# Tuning a nanobody against a HigB toxin

The target is a type II toxin-antitoxin system HigB family toxin from Pseudomonas.

Target sequence: MRLIGREKLTPLQGKGDRAEKWLRGWVAEIISAHWKQPADVNEQFPNSSLKGDGVFHFPVESCGVAIQLMIAFPQGVALITDLISEDKHEH

Starting nanobody, numbered sequentially along the chain: EVQLQESGGGLVQAGGSLRLSCAASGSSSILFAVGWYRQAPGKQREVVAVIFLNGGTNYVDSVKGRFTISRDNAKNTVYLQMNSLKPEDTAVYYCNVNLNPDTDVSEWGKGTLVTVSS

Backbone model:
Amino acid sequence: MRLIGREKLTPLQGKGDRAEKWLRGWVAEIISAHWKQPADVNEQFPNSSLKGDGVFHFPVESCGVAIQLMIAFPQGVALITDLISEDKHEH
Amino acid sequence: EVQLQESGGGLVQAGGSLRLSCAASGSSSILFAVGWYRQAPGKQREVVAVIFLNGGTNYVDSVKGRFTISRDNAKNTVYLQMNSLKPEDTAVYYCNVNLNPDTDVSEWGKGTLVTVSS
Repeated sequence: MRLIGREKLTPLQGKGDRAEKWLRGWVAEIISAHWKQPADVNEQFPNSSLKGDGVFHFPVESCGVAIQLMIAFPQGVALITDLISEDKHEH
Repeated sequence: EVQLQESGGGLVQAGGSLRLSCAASGSSSILFAVGWYRQAPGKQREVVAVIFLNGGTNYVDSVKGRFTISRDNAKNTVYLQMNSLKPEDTAVYYCNVNLNPDTDVSEWGKGTLVTVSS
């Protein structure tokens, strides 16, 4: 996938070595992935959640935060949009 | 360098419609990806819809079926058509533009206020 919007990951910098290592691995896996449909995402990332039309949440290890990613499957593009707090969401 | 100007905000009654525009100006403005975001008072800014250069679109569930994102590449402008507006849609709406897919740089507009009254 062509991954864009990585500047939105800046708040995760300095969250500890495990989180940073996980994040580097996550970025590398997305760039290398050839996802054709939503099911491919969950197969590679079983803890990912589909939240809308091509919208996925990826929990970041031990941070209480998820990355929101918008995927245009036909175009092979993924945009990082938001960081989502997992512990306090009501909607 | 690109500069972004949002327009089309205003006061509208619930059930009404507005069309927002995000016009880009600059010497070499290719809009690879454009997102509409909104920030309600006291809340974190959140994405609403995204459009990519090749026409792919994504919407969050809260606006899917009500909002439509589109682009006019000749005018370097992206639109958000907002129908069936609800008081919960009240926010300042911003556009965010990624100009180059190979860089981690985006530009933000100044925002346009949308107020939906009951």

All structures and outcomes here are computer predictions that have not been tested in the lab.

## 1. N54->G

The binder's N54, in CDR2, rests against the target's Q75. With N54->G, the predicted grip on the target stays about as it was, and the starting design remains the parent. Glycine only grazes Q75, so the asparagine's contact seems to contribute little.

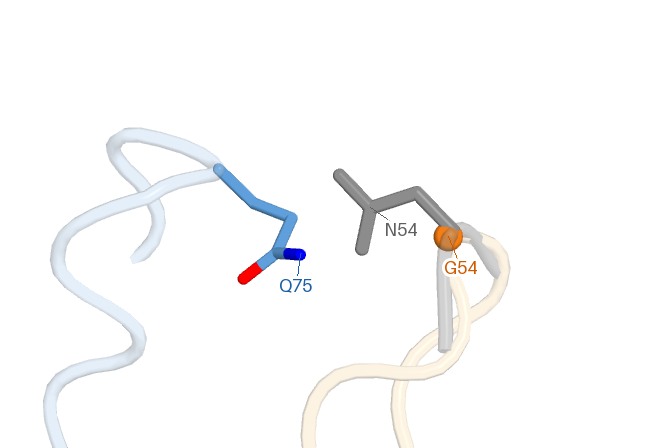
N54->G beside the target's Q75, with the old side chain in gray, the new one in orange and target residues in blue. These views use one predicted model apiece and draw its polar contacts as dashes; some don't hold up in repeat predictions, and the text doesn't count them.

## 2. N96->F/N98->M

In CDR3, N96 hydrogen-bonds to the target's K8, while N98 brushes its G5, E7 and L79. N96->F/N98->M is expected to weaken the complex greatly and is dropped. No reliable binding pose emerges. Larger, greasy side chains may fit poorly beside these charged residues, and phenylalanine cannot replace the hydrogen bond, but either mutation could be responsible.

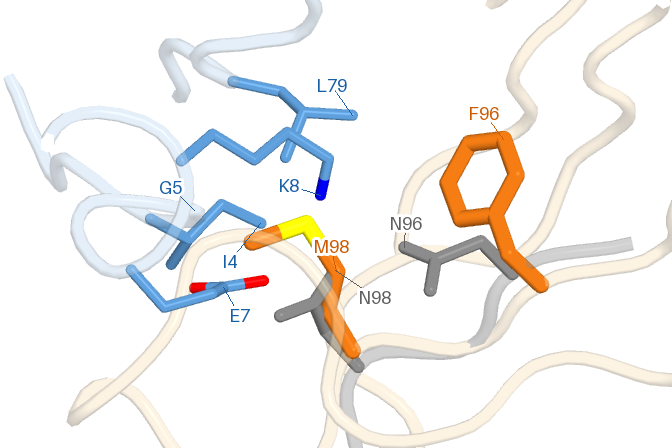
N96->F/N98->M overlaid on the parent's pose, with the target's I4, G5, E7, K8 and L79.

## 3. N58->D/S106->K

The binder's N58 lies against the target's M70 and hydrogen-bonds to the backbone of D53 and I71. S106, in CDR3, hydrogen-bonds to the target's E7.

Versus the parent, N58->D/S106->K is predicted to bind far worse and is discarded. Its placement is uncertain. Aspartate would bring negative charge near the target's D53, and lysine may be too long to stand in for serine.

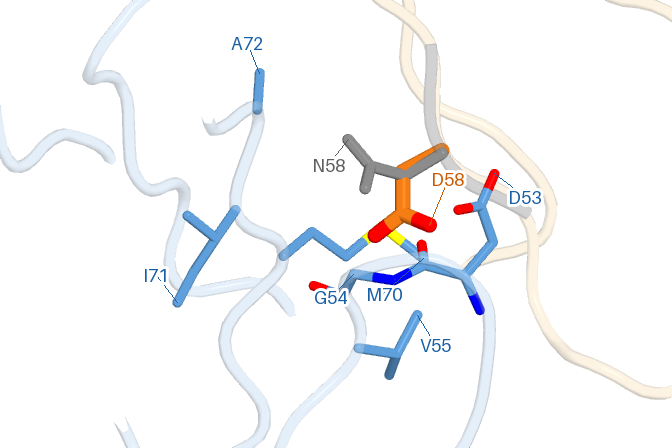
N58->D overlaid on the parent's pose, near the target's D53, G54, M70 and I71.

## 4. A33->V/N54->G

A33, in CDR1, just reaches the target's I4, and N54 leans on its Q75. After A33->V/N54->G, the modelled binder holds on about as tightly as the parent, which stays in place.

V33, N98 and D104 now press against the target's I4, and V47 against its D82. However, the Q75 contact fades and N58 loses its hydrogen bond to the target's I71. Extra contacts need not add up to a better design.

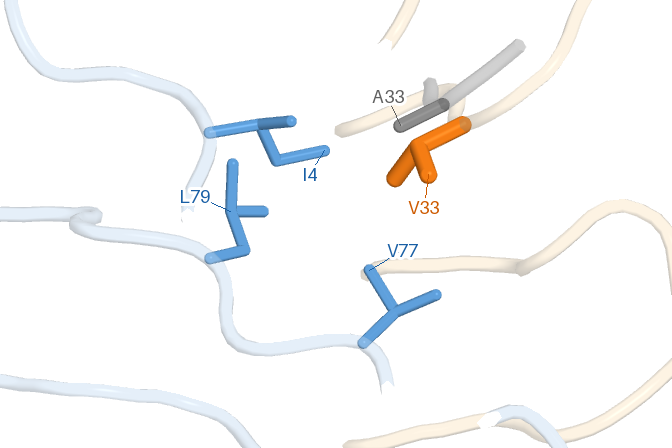
A33->V with the target's I4, V77 and L79.

## 5. N96->R/S106->R

The binder's N96 and S106 hydrogen-bond to the target's K8 and E7, respectively. Computed affinity after N96->R/S106->R stands below the parent's, so neither is kept. There is no dependable pose to inspect. An arginine at 96 might be repelled by K8, and both replacements are much longer than the originals.

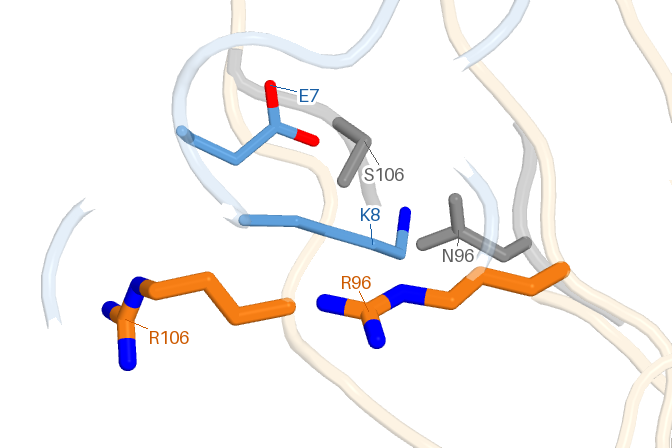
N96->R/S106->R beside the target's E7 and K8.

## 6. N54->Y/Y59->F

In CDR2, N54 contacts the target's Q75, and Y59 skims its D53, V55 and M70. According to the prediction, N54->Y/Y59->F makes the binder much worse at holding the target, and the parent stays.

The candidate finds no convincing pose. Since glycine is tolerated at 54, a bulky ring there is a plausible culprit, although the loss of Y59's hydroxyl cannot be ruled out.

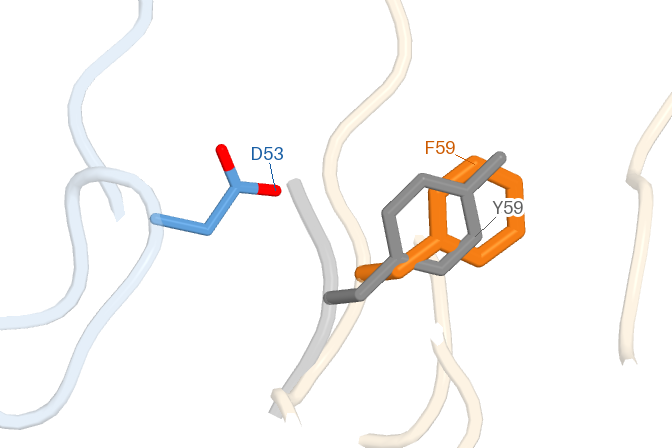
Y59->F near the target's D53.

## 7. V105->G/S106->G

The binder's V105 grazes the target's E7, to which S106 hydrogen-bonds. V105->G/S106->G loosens the predicted grip sharply and is rejected. The binding geometry is left unresolved. Adjacent glycines remove the serine hydroxyl and probably make this end of CDR3 floppier.

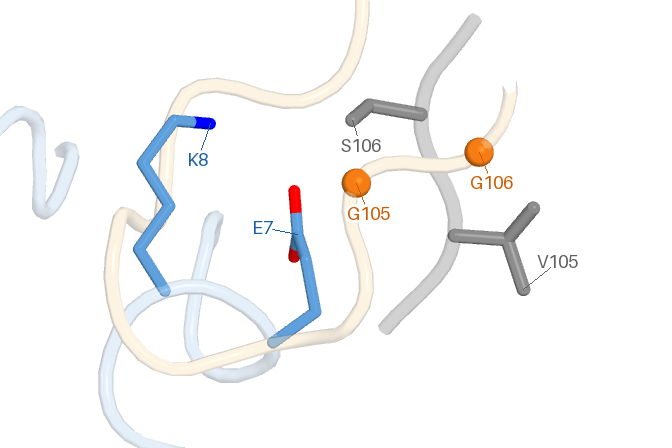
V105->G/S106->G overlaid on the parent's pose, beside the target's E7 and K8.

## 8. G56->T

G56, in CDR2, makes only glancing contact with the target's Q75. G56->T is expected to strengthen the complex, and this candidate becomes the parent.

Threonine settles against the target's A72. Elsewhere, V47 gains contact with the target's D82 and N98 with its I4. Those extras also appeared in candidate 4 without benefit, so the likelier explanation is that a compact side chain fills space glycine left empty.

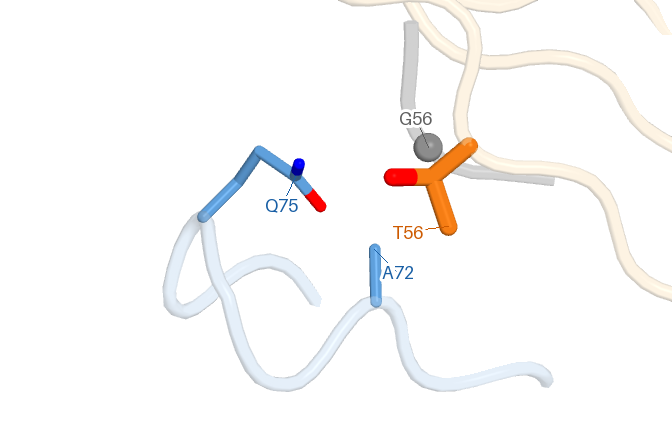
G56->T with the target's A72 and Q75.

## 9. F32->N

F32, in CDR1, lies across the target's I4 and V77. Versus the new parent, F32->N is predicted to bind worse and is not kept.

Asparagine scarcely reaches I4 and leaves V77 behind. The binder's V47 and N98 also lose their recently gained contacts. This hydrophobic patch on the target's strands apparently needs a broad, nonpolar partner.

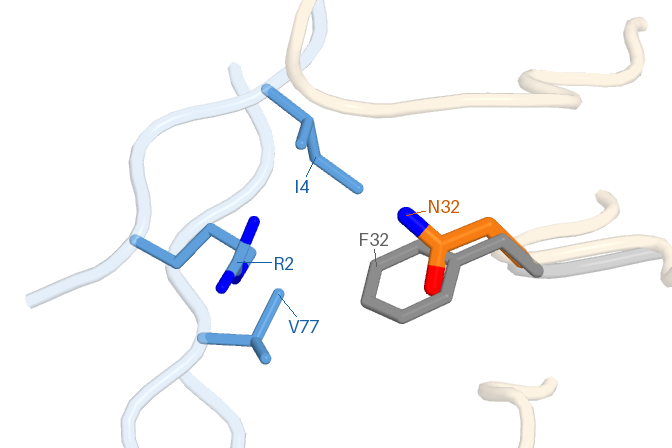
F32->N with the target's R2, I4 and V77.

## 10. F52->Y

F52, in CDR2, nestles among the target's A72, V77 and L79. After F52->Y, the binder is modelled to hold on far more loosely than the parent, so phenylalanine stays.

No trustworthy pose remains, although only a hydroxyl has been added. The likely problem is that this nonpolar site offers it neither room nor a hydrogen-bonding partner.

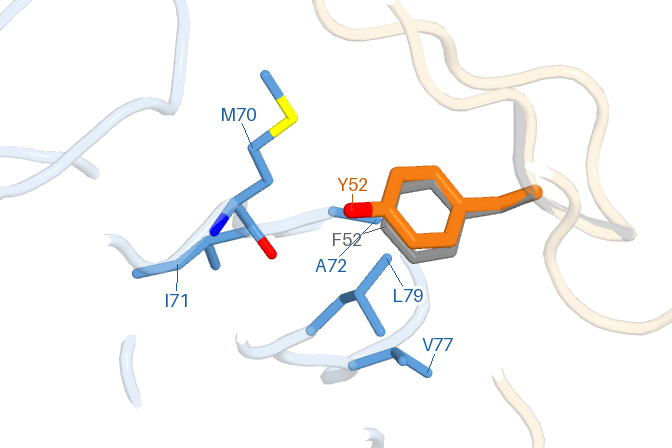
F52->Y overlaid on the parent's pose, among the target's M70, A72, V77 and L79.

## 11. D102->L

D102, in CDR3, lightly touches the target's R2. Predicted affinity after D102->L falls far below the parent's, and the mutation is dropped.

The candidate cannot be placed reliably, and so faint a contact does not explain the loss. Aspartate may support the loop's shape or provide longer-range attraction to the target's R2 and R6.

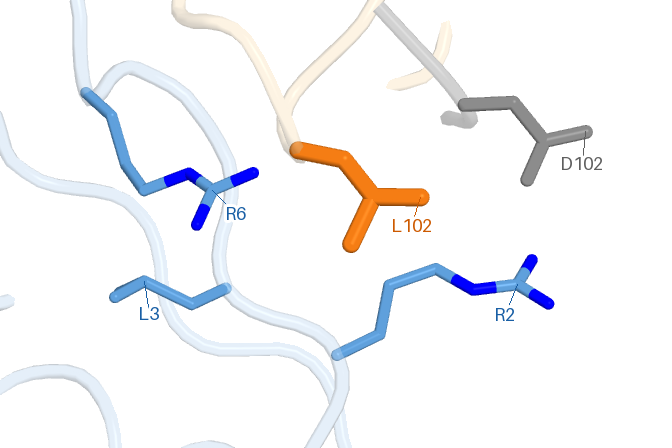
D102->L overlaid on the parent's pose, near the target's R2, L3 and R6.

## 12. I30->P/N54->G

I30, in CDR1, has no lasting contact with the target, while N54 sits against its Q75. According to the prediction, I30->P/N54->G makes the binder better at holding the target. Both mutations join G56->T in the parent.

P30 also stays clear of the target and G54 only brushes Q75, so contacts do not explain the gain. Proline may stiffen CDR1. N54->G was neutral earlier, but it could behave differently near T56, so neither mutation gets sole credit.

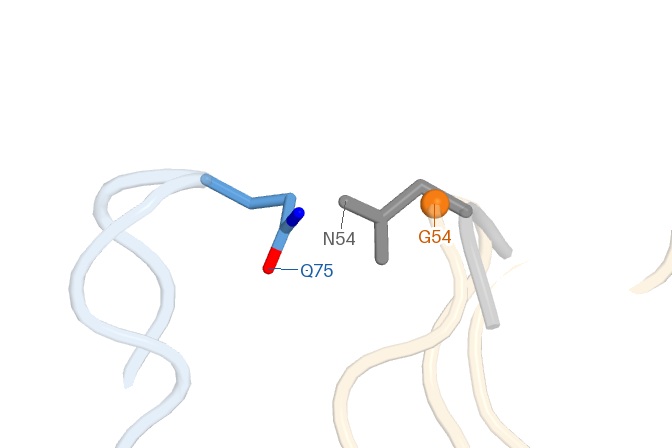
N54->G next to the target's Q75.

## 13. S28->T/N58->V

S28, in CDR1, makes no persistent target contact. N58 touches the target's M70 and hydrogen-bonds to the backbone of D53 and I71. S28->T/N58->V tightens the predicted grip, and both mutations are carried forward.

V58 sits against the target's G54 and M70, while T28 stays out of contact. The asparagine's hydrogen bonds are evidently dispensable. A small hydrophobic side chain may suit M70 better, though valine is not tested alone.

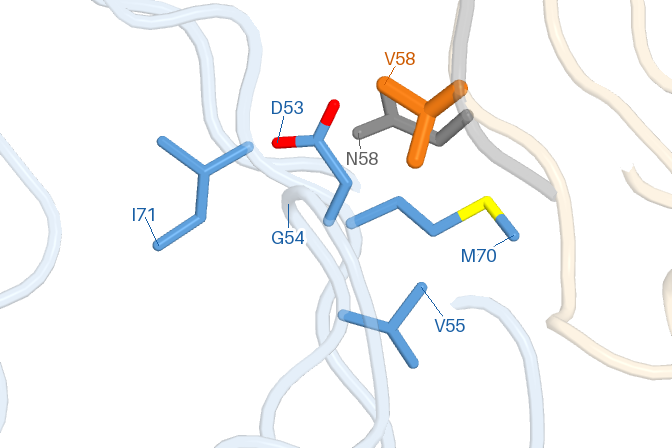
N58->V with the target's D53, G54, M70 and I71.

## 14. L53->Q

The binder's L53, in CDR2, just grazes the target's Q75. L53->Q is expected to leave the complex essentially unchanged, and the parent is retained. Glutamine makes the same marginal contact, suggesting that this position lies at the rim of the interface.

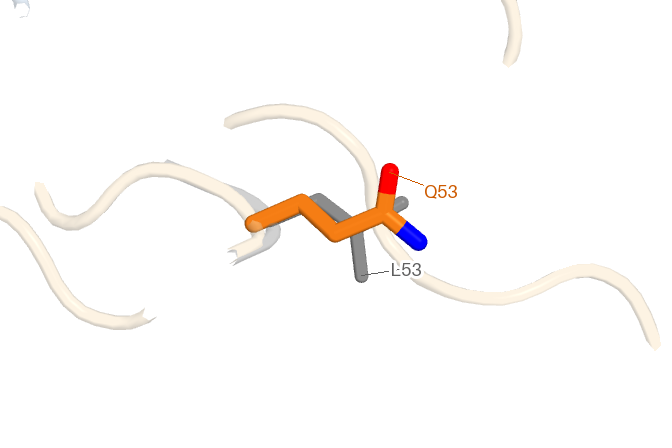
L53->Q, with no target residue close enough to be drawn.

## 15. S106->R

The binder's S106 hydrogen-bonds to the target's E7. Versus the parent, S106->R is predicted to bind worse and is set aside.

Arginine lies against E7 but forms no salt bridge. Meanwhile, D104 loses its packing and salt bridge with the target's R6, and the framework's Y37 loses contact with K8. The long side chain seems to disturb its surroundings despite its complementary charge. Glycine and lysine also appeared in losing candidates, so serine may offer the right mix of short reach and hydrogen bonding.

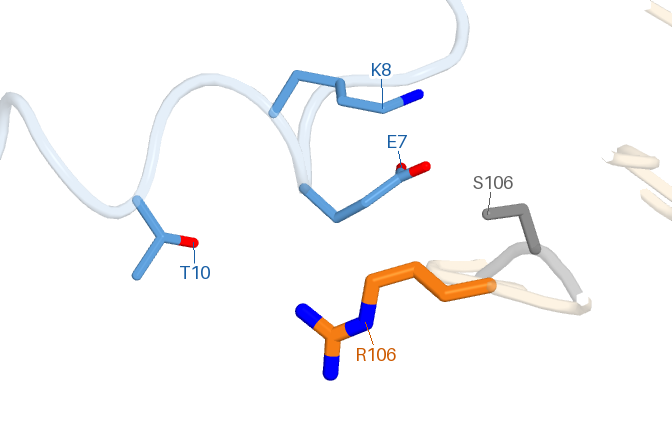
S106->R with the target's E7, K8 and T10.

## 16. L53->F/Y59->S

The binder's L53 skims the target's Q75, and Y59 skims its D53, V55 and M70. After L53->F/Y59->S, the modelled binder holds on about as tightly as the parent, so neither is adopted.

Both new residues keep those faint contacts. F52 gains contact with the target's M70, and D104 no longer sits close to the like-charged E7, without a net benefit. Tolerance of serine at 59 adds suspicion to N54->Y in candidate 6.

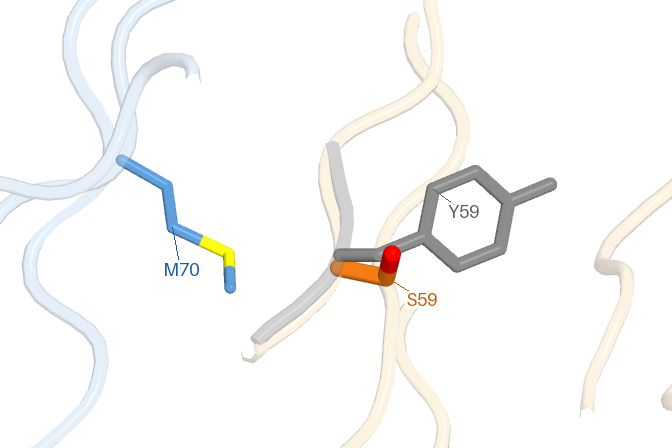
Y59->S near the target's M70.

## What the predictions favor

The best design is candidate 13, which carries S28->T/I30->P/N54->G/G56->T/N58->V. It has a confidently modelled interface and is predicted to bind far better than the starting nanobody.

Final sequence: EVQLQESGGGLVQAGGSLRLSCAASGSTSPLFAVGWYRQAPGKQREVVAVIFLGGTTVYVDSVKGRFTISRDNAKNTVYLQMNSLKPEDTAVYYCNVNLNPDTDVSEWGKGTLVTVSS

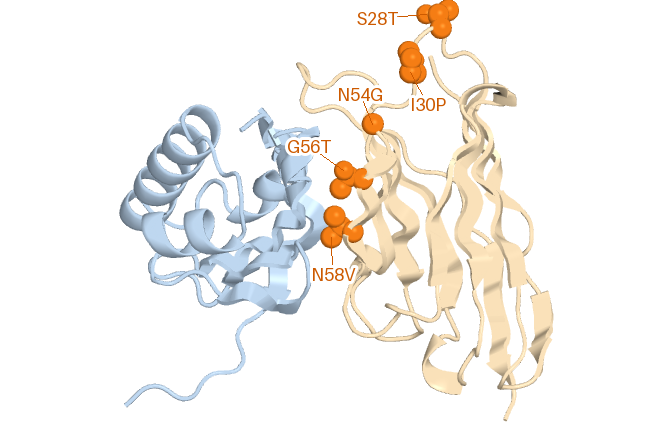
The final complex, with the target in pale blue, the binder in pale orange and side chains that differ from the start as orange spheres.

The predictions favor nonpolar side chains over the target's I4, M70, A72, V77 and L79. Phenylalanine suits binder positions 32 and 52, supported by V47 and V50. Compact residues fit alongside: V58 meets the target's G54 and M70, and T56 meets A72 while hydrogen-bonding to Q75 in the final model. The framework contributes too, with Y37 against the target's K8 and T81, Q44 and V47 hydrogen-bonding to its backbone, and K64 forming a salt bridge with its D53.

At the target's charged helix, the favored partners are short and polar: D104 for R6, S106 for E7 and N96 for K8. D102 is worth keeping despite its faint contact, whereas positions 53 and 59 look permissive.

The predictions argue against asparagine at 32, an added hydroxyl at 52, leucine at 102 and arginine at 106. Less certainly, because they were tested only in pairs, they also discourage bulk at 54, 96 or 98, negative charge at 58 and glycines at 105 and 106.